# Substitutions in a minibinder against a Thermoprotei OB domain protein

A surface that mixes nonpolar side chains with charged groups and exposed backbone poses a chemical problem: a binder must cover it while replacing the hydrogen bonds that its polar groups made with water. The site examined here, on a transport-associated OB type 1 domain-containing protein from Thermoprotei, was of this kind.

Target sequence: MPVRENIIDARFSGREVEFKVMGVNEPIRGLIDEVSRYEIGLRVKDKAYVIYRHAILTAKVEPTELHGFSAEQLNDTVINSEFIGSEIEIHLIDGSVVSGTLIKISKYEIGVKSGDEGLVIPKSSISYVVIVKTQ

Starting minibinder, 90 residues: EKLELLEFKVSKSDYAKIKPGKRIEVIATATVKNENGKIREIKDVPTSLFLSAGFFGPPKLYIFFYDPEVGEDVAFALDEKSRKKYLKIQ

Predicted complex (target, then binder):
């Protein structure tokens, strides 16, 4: 039997799901708008949230949703080069928050201008991102 | 478990109900091809449709239904080009 990479796949697009996330006291509940291999795009009260899968402790779904599969290949990420220049709010796994402009994206890191500082943030340190304003 | 969507038929009235960011339930007919190349039609199957709101890119039409030969729910996603190719509105 082939091993599937993700249980939360394209079948969950348009489903409302509640996530417990590292470094976040309250669960994040939203409607899944985009699913990727490493990231999940949610709509939370008309705000764009991107949760990094490595930071998900639990995702609350209906038991019947545990069955099935998606025939579609997923993109690797939700946050891609189209978001360069966006104003973002980055919630780290330790619970701290960084706000700034997304300048650069690599496979494992993002580069952010926060005030007069340049920050290189490993994706593994991120719980979720709120996209505040797109360019 | 490789399953390819070759055609998806939906009525004009059901297609008109599709709105960005909203999941709807319809009765539709899908044609699929399995990993062995077998082509089959799944007639009048309860289907969920979701057109993404585009918060994170161009909208995709997600299609979900139960496939009795697979014994599981399956999902497909159609971007604009794929919709023109595979989606048939009656």
């Amino acid at each position: 039997m082939p091993v599937r990479e993700n249980i939360i796949d394209a079948r969950f697009s348009g489903r409302e799901v509640e996530f417990k996330v590292m470094g976040v006291n309250e669960p994040i509940r939203g409607l899944i708008d985009e699913v990727s291999r490493y990231e999940i795009g949610l709509r939370v009260k008309d705000k764009a949230y991107v949760i990094y899968r490595h930071a998900i402790l639990t995702a609350k779904v209906e038991p019947t949703e545990l069955h099935g599969f998606s025939a579609e290949q997923l993109n690797d990420t939700v946050i891609n080069s189209e978001f360069i220049g966006s104003e973002i709010e980055i919630h780290l796994i330790d619970g701290s928050v960084v706000s700034g402009t997304l300048i650069k994206i690599s496979k494992y890191e993002i580069g952010v201008k926060s005030g007069d500082e340049g920050l290189v943030i490993p994706k593994s340190s991120i719980s979720y991102v709120v996209i505040v304003k797109t360019q | 478990e490789k399953l390819e969507l070759l055609e998806f038929k939906v009525s004009k009235s059901d297609y008109a109900k599709i709105k960005p960011g909203k999941r709807i339930e319809v009765i539709a007919t899908a044609t699929v091809k399995n990993e062995n190349g077998k082509i089959r039609e799944i007639k009048d199957v309860p289907t969920s449709l979701f057109l993404s709101a585009g918060f994170f890119g161009p909208p995709k039409l997600y299609i979900f239904f139960y496939d009795p030969e697979v014994g599981e729910d399956v999902a497909f996603a159609l971007d604009e080009k794929s919709r023109k190719k595979y989606l048939k509105i009656q």

All structures and outcomes were computed rather than measured, and may not reflect real binding.

Initially, the binder loop carrying A53, F55 and F56 lay against the target strands around D33, R43 and A48. Binder strands 4 and 5 approached target S13, while strand 6 formed backbone hydrogen bonds with target F69 and A71. Each trial modified the working design, the best obtained up to that point, and was compared with it.

## Trial 1: K2N

What K2N produced in the prediction was essentially unaltered binding. Neither lysine nor asparagine made a persistent target contact from this loop near the binder's N terminus, so the charge removed probably contributed little to the interface. The starting sequence remained the working design.

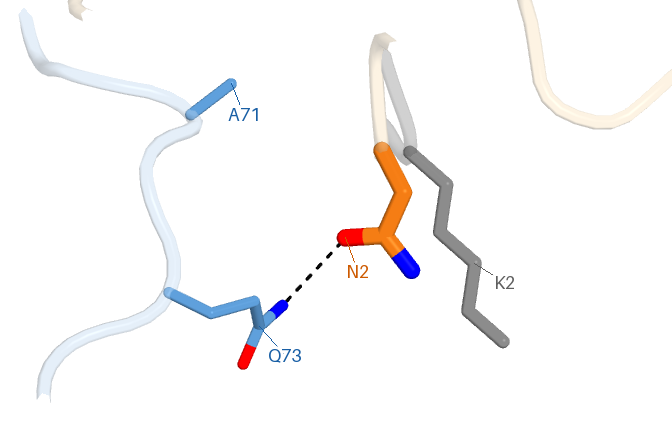
K2N near target A71 and Q73, with the old binder overlaid on the new pose (old side chain gray, new side chain orange, target residues blue). Throughout, dashed lines are the polar contacts of just the one model drawn; some don't hold up in repeat predictions, and the text doesn't count them.

## Trial 2: F56D

With F56D, predicted binding came out far weaker than for the working design. The phenylalanine had reached from its loop into a largely nonpolar pocket that included target A48, V50, V78, F83 and I131, bordered by D33 and E34. The variant could not be placed reliably on the target. Aspartate presumably sacrificed that packing while bringing a negative charge toward acidic neighbours. F56 was retained.

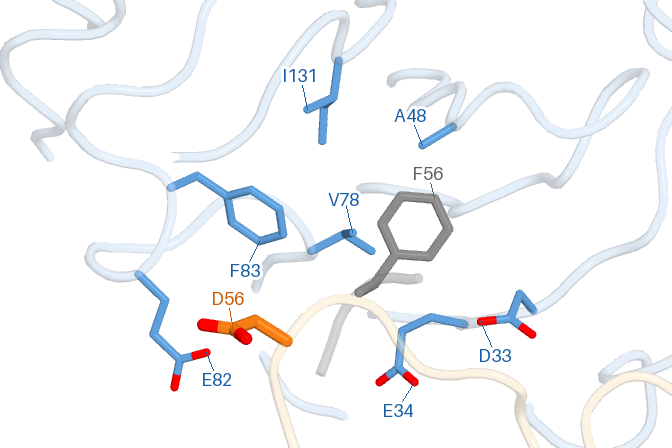
F56D overlaid on the earlier design's pose, with target D33, E34, A48, V78 and F83.

## Trial 3: E72Y

Under E72Y, interaction with the target was expected to be largely unaffected. In strand 6, the glutamate had hydrogen-bonded to the backbone of target G68 and rested against G68 and F69. Tyrosine instead contacted target M1 and hydrogen-bonded to R4, while binder V70 and D73 lost interactions with target F69. These changes may have offset one another, and the substitution was not kept.

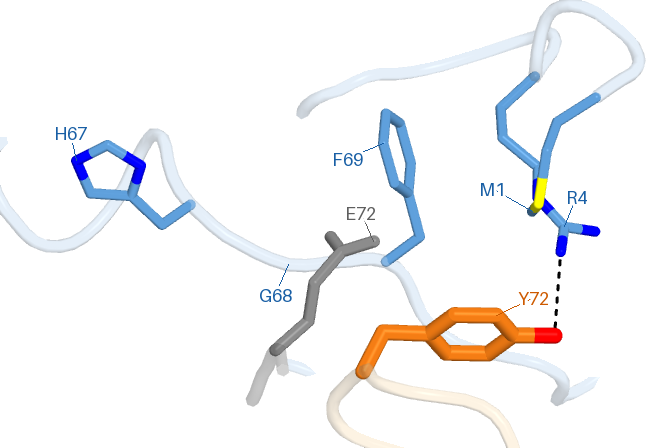
E72Y with target M1, R4, G68 and F69.

## Trial 4: G57H

According to the structural model, G57H increased binding to the target. The loop glycine had made no lasting contact. Histidine lay against target E34, V78 and F83, and hydrogen-bonded to E34, N80 and the backbone of V78. Binder G54 also gained a backbone hydrogen bond to target D33.

A ring able both to pack and to form hydrogen bonds plausibly suited this partly polar pocket rim. That apparently outweighed the loss of a salt bridge from binder K60 and a hydrogen bond from binder Y62, both to target E34. G57H was carried forward.

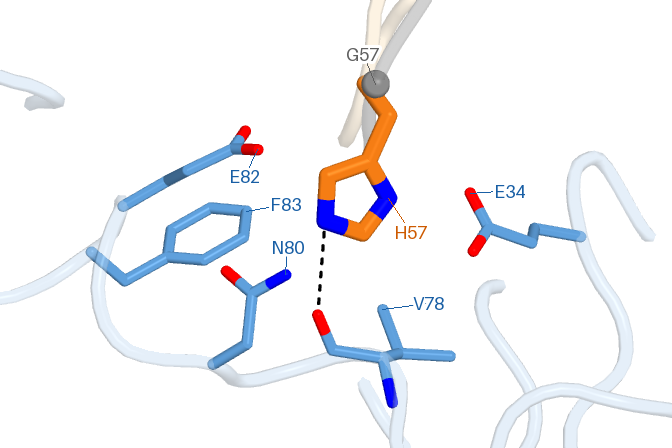
G57H with target E34, V78, N80 and F83.

## Trial 5: F55L

The computed binding call for F55L was a gain. This loop phenylalanine had contacted target R43, D46, K47 and A48. Leucine gave up D46 and K47 but added packing against target D33, while keeping the backbone hydrogen bond to that residue. The smaller aliphatic side chain may have fitted more closely beside this bond. F55L entered the working design.

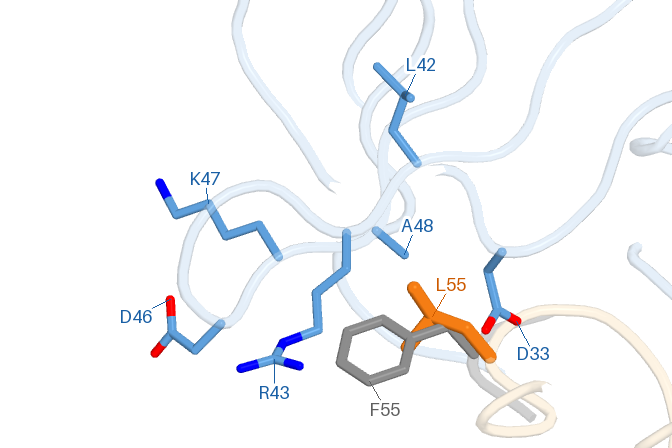
F55L with target D33, R43, D46, K47 and A48.

## Trial 6: L55H and F56W

In the L55H and F56W variant, the modelled interaction was greatly weakened. Histidine only grazed target R43 and F83, without leucine's packing or its backbone hydrogen bond to target D33. Tryptophan occupied the pocket but missed target L42 and Y49, and binder H57 lost its packing against target F83. Added polarity at 55 or added bulk at 56 could have unsettled the loop. Neither substitution was kept.

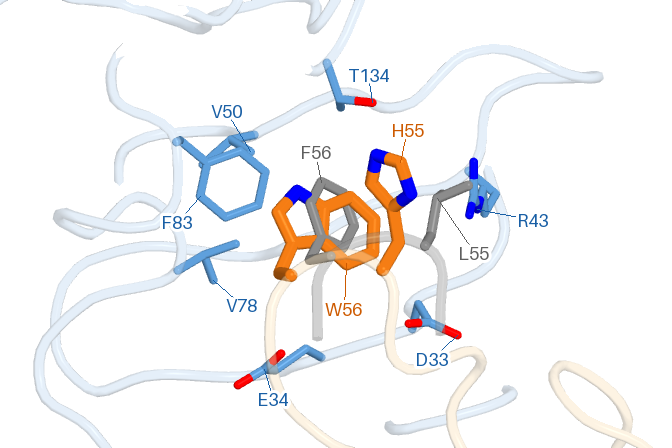
L55H and F56W with target D33, R43, V50, V78 and F83.

## Trial 7: F56L and Y62L

Together, F56L and Y62L produced little change in predicted binding. L56 preserved nonpolar contacts with target G41, A48, V50, V78 and F83, but did not reach D33, L42 or Y49. In strand 5, L62 only brushed target S13, where tyrosine had packed. Binder L55 lost its hydrogen bond to target D33, whereas binder D73 gained a salt bridge to target R11 and a backbone hydrogen bond with A71, possibly in compensation. The pair was not adopted.

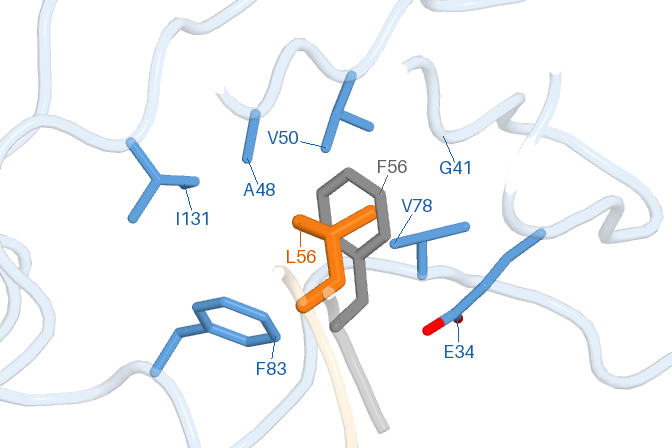
F56L with target A48, V50, V78 and F83.

## Trial 8: D73T

With D73T, computed binding came out about equal to that of the working design. The aspartate in strand 6 had only skimmed target R11 and F69. Threonine settled against R11, while binder L55 lost contact with target A48. This small exchange apparently brought no net benefit, and the working design was unchanged.

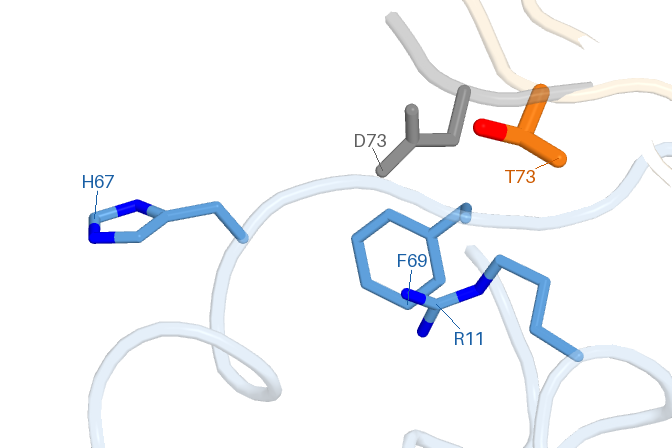
D73T with target R11, H67 and F69.

## Trial 9: F76I

Under F76I, interaction with the target was predicted to be about the same. Both side chains made only marginal contact with target E72 from strand 6, suggesting that the aromatic ring contributed little here. Binder L55 again lost contact with target A48 at no evident cost. F76 was retained.

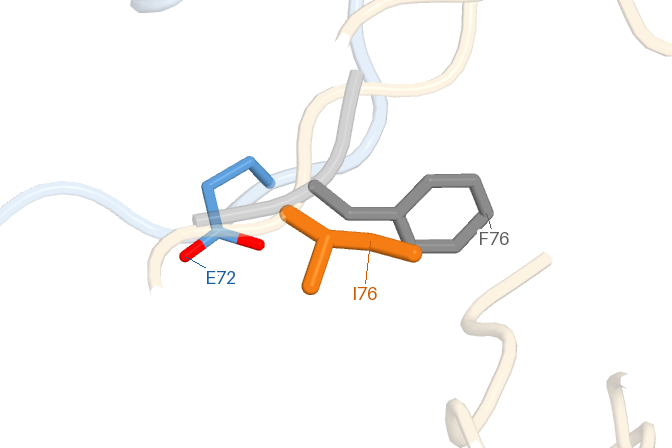
F76I with target E72.

## Trial 10: L55V and F56H

According to the model, L55V with F56H sharply decreased binding. Valine kept leucine's packing partners but not the backbone hydrogen bond to target D33. H56 hydrogen-bonded to the backbone of target Y49, yet lacked phenylalanine's contacts with D33, V50 and F83. Binder H57 also lost its bond to target N80. A polar ring may have suited the pocket poorly, or β-branching at 55 may have strained the loop; the trial did not separate these effects. Both substitutions were discarded.

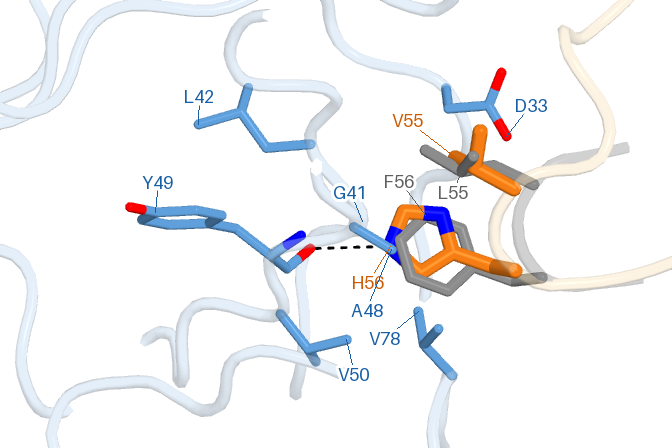
L55V and F56H with target D33, A48, Y49, V50 and V78.

## Trial 11: V45I and A53L

The binding prediction for V45I with A53L was a gain. Position 45, in strand 4, had no consistent target contact before or after. At loop position 53, leucine kept alanine's backbone hydrogen bond to target D33 and added packing against D33 and R43. Binder F50 lost contact with target L31 and D33, while binder R23 gained contact with target G14. The added leucine surface offered a plausible explanation, although an indirect effect of I45 could not be excluded. Both substitutions were carried forward.

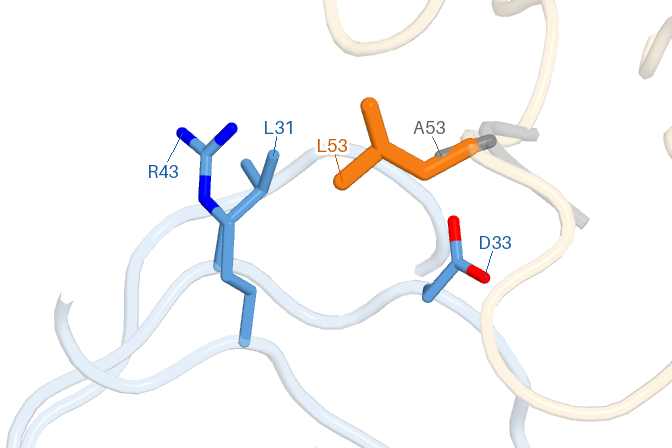
A53L with target L31, D33 and R43.

## Trial 12: L53Y

In the L53Y variant, the predicted interaction was weakened. Tyrosine preserved leucine's interactions with target D33 and R43, reached target L31 and added a hydrogen bond to R43. Binder F50 also regained target L31. The contacts therefore did not explain the loss, though accommodating a larger, more polar side chain may have carried a cost. L53 was retained.

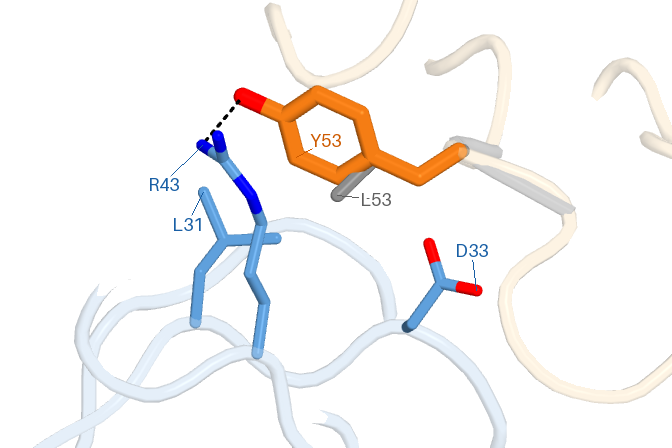
L53Y with target L31, D33 and R43.

## Trial 13: F56L

What F56L alone produced was much weaker modelled binding. Leucine kept most of the pocket contacts, losing target Y49 and gaining E34, but binder G54 and L55 both lost their backbone hydrogen bonds to target D33. The phenyl ring may thus have helped to position the adjoining backbone.

The same substitution had been tolerated in trial 7, alongside Y62L and before V45I and A53L, and the G54 bond had not been lost there. Its cost apparently depended on the surrounding sequence. F56 stayed in the working design.

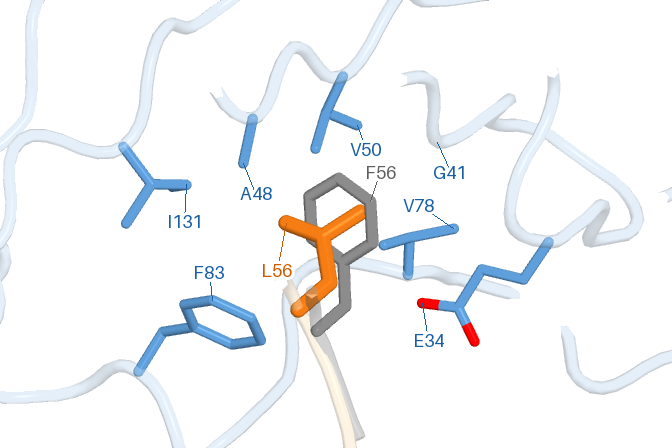
F56L with target E34, A48, V50, V78 and F83.

## Trial 14: F64I and D73T

With F64I and D73T, predicted binding came out stronger than for the working design. In strand 5, isoleucine kept phenylalanine's contact with target R11 but not A10, which binder Y62 now touched. In strand 6, threonine lay against target R11 as aspartate had, and added a backbone hydrogen bond with target F69. Binder E1 also gained a salt bridge to target R4.

Both new residues were β-branched, a shape that generally favours strands, and may have steadied this edge of the binder. D73T alone had been neutral in an earlier working design and F64I was not tested alone, so neither could be credited separately. Both were carried forward.

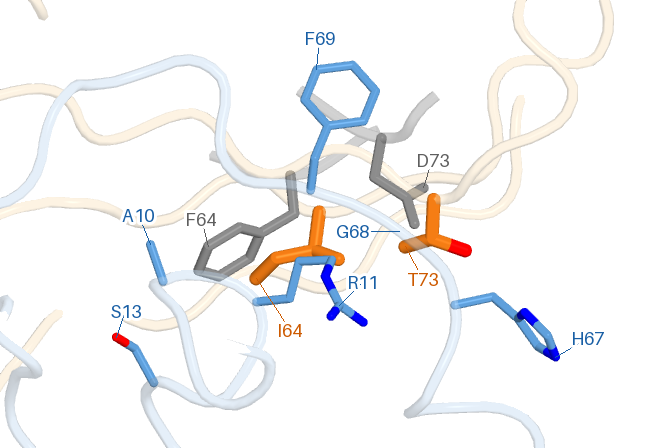
F64I and D73T with target A10, R11 and F69.

## Trial 15: F56L and F76I

Under F56L with F76I, interaction with the target was expected to be strongly disfavoured. Leucine lacked phenylalanine's contacts with target L42 and Y49, and I76 exchanged packing against target A71 for a glancing contact with target E72. Binder G54 and L55 again lost their hydrogen bonds to target D33, and binder E1 lost its salt bridge. The resemblance to trial 13 suggested F56L as the main cause. Neither substitution was kept.

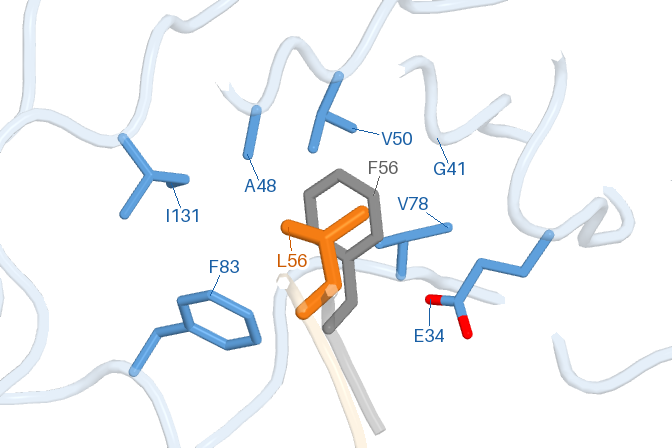
F56L with target G41, A48, V50, V78 and F83.

## Trial 16: R23Q and F56S

According to the structural model, R23Q with F56S greatly decreased binding. The loop arginine had hydrogen-bonded to the backbone of target R11 and S13 and packed against G14 and R15. Glutamine removed a like charge near target R15 but made only faint contacts. S56 formed hydrogen bonds with target E34, N80 and the V78 backbone, yet packed only against V78 and F83. Binder L55 shifted its backbone hydrogen bond from target D33 to E34. The new polar interactions apparently could not repay the combined losses, and the pair was discarded.

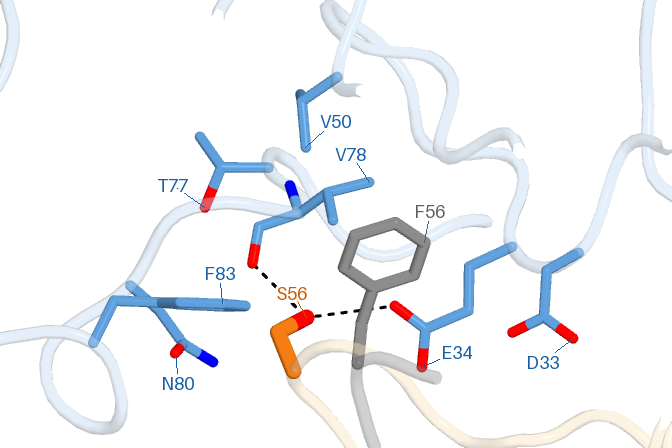
F56S with target E34, V78, N80 and F83.

## The resulting design

The best design overall was that of trial 14, carrying V45I, A53L, F55L, G57H, F64I and D73T. It was predicted to bind far better than the starting minibinder, and its interface was modelled with confidence.

Final sequence: EKLELLEFKVSKSDYAKIKPGKRIEVIATATVKNENGKIREIKDIPTSLFLSLGLFHPPKLYIIFYDPEVGETVAFALDEKSRKKYLKIQ

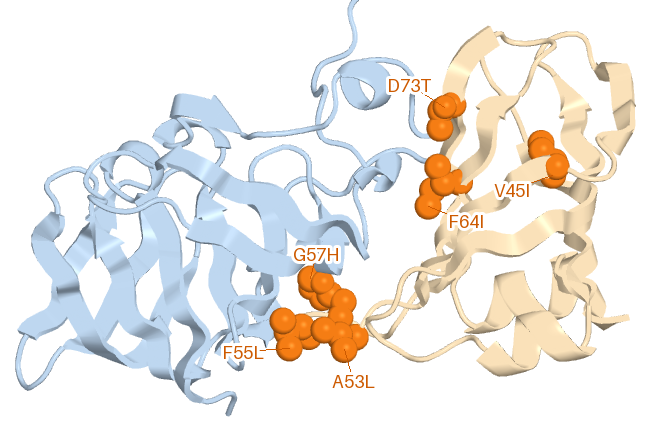
The whole final complex, with the target pale blue, the binder pale orange and side chains that differ from the start as orange spheres.

## What the predictions favoured

The predictions favoured a binder anchored by loop residues 53 to 57, with phenylalanine at 56 in the pocket around target A48, V50, V78 and F83. Histidine at 57 suited the rim at target E34 and N80. Medium-sized aliphatic side chains were preferred beside target R43, where leucine outperformed tyrosine at 53 and phenylalanine at 55. In the best design, the backbone of binder residues 53 to 55 hydrogen-bonded to target D33.

A second contact region paired the backbone of binder T73 and A75 with the target loop at F69 and A71. Here the β-branched I64 and T73 were favoured in combination beside target R11, while binder R23, F50 and Y62 covered the area around target S13. The single substitutions tried at binder positions 2, 72 and 76 made little difference.

The predictions argued chiefly against replacing binder F56. Every variant with a charged, polar or larger residue there fared far worse, although only aspartate was tested alone, and leucine was tolerated in just one background. They favoured keeping the phenyl ring in its pocket and adding contacts around it without disturbing the neighbouring backbone hydrogen bonds.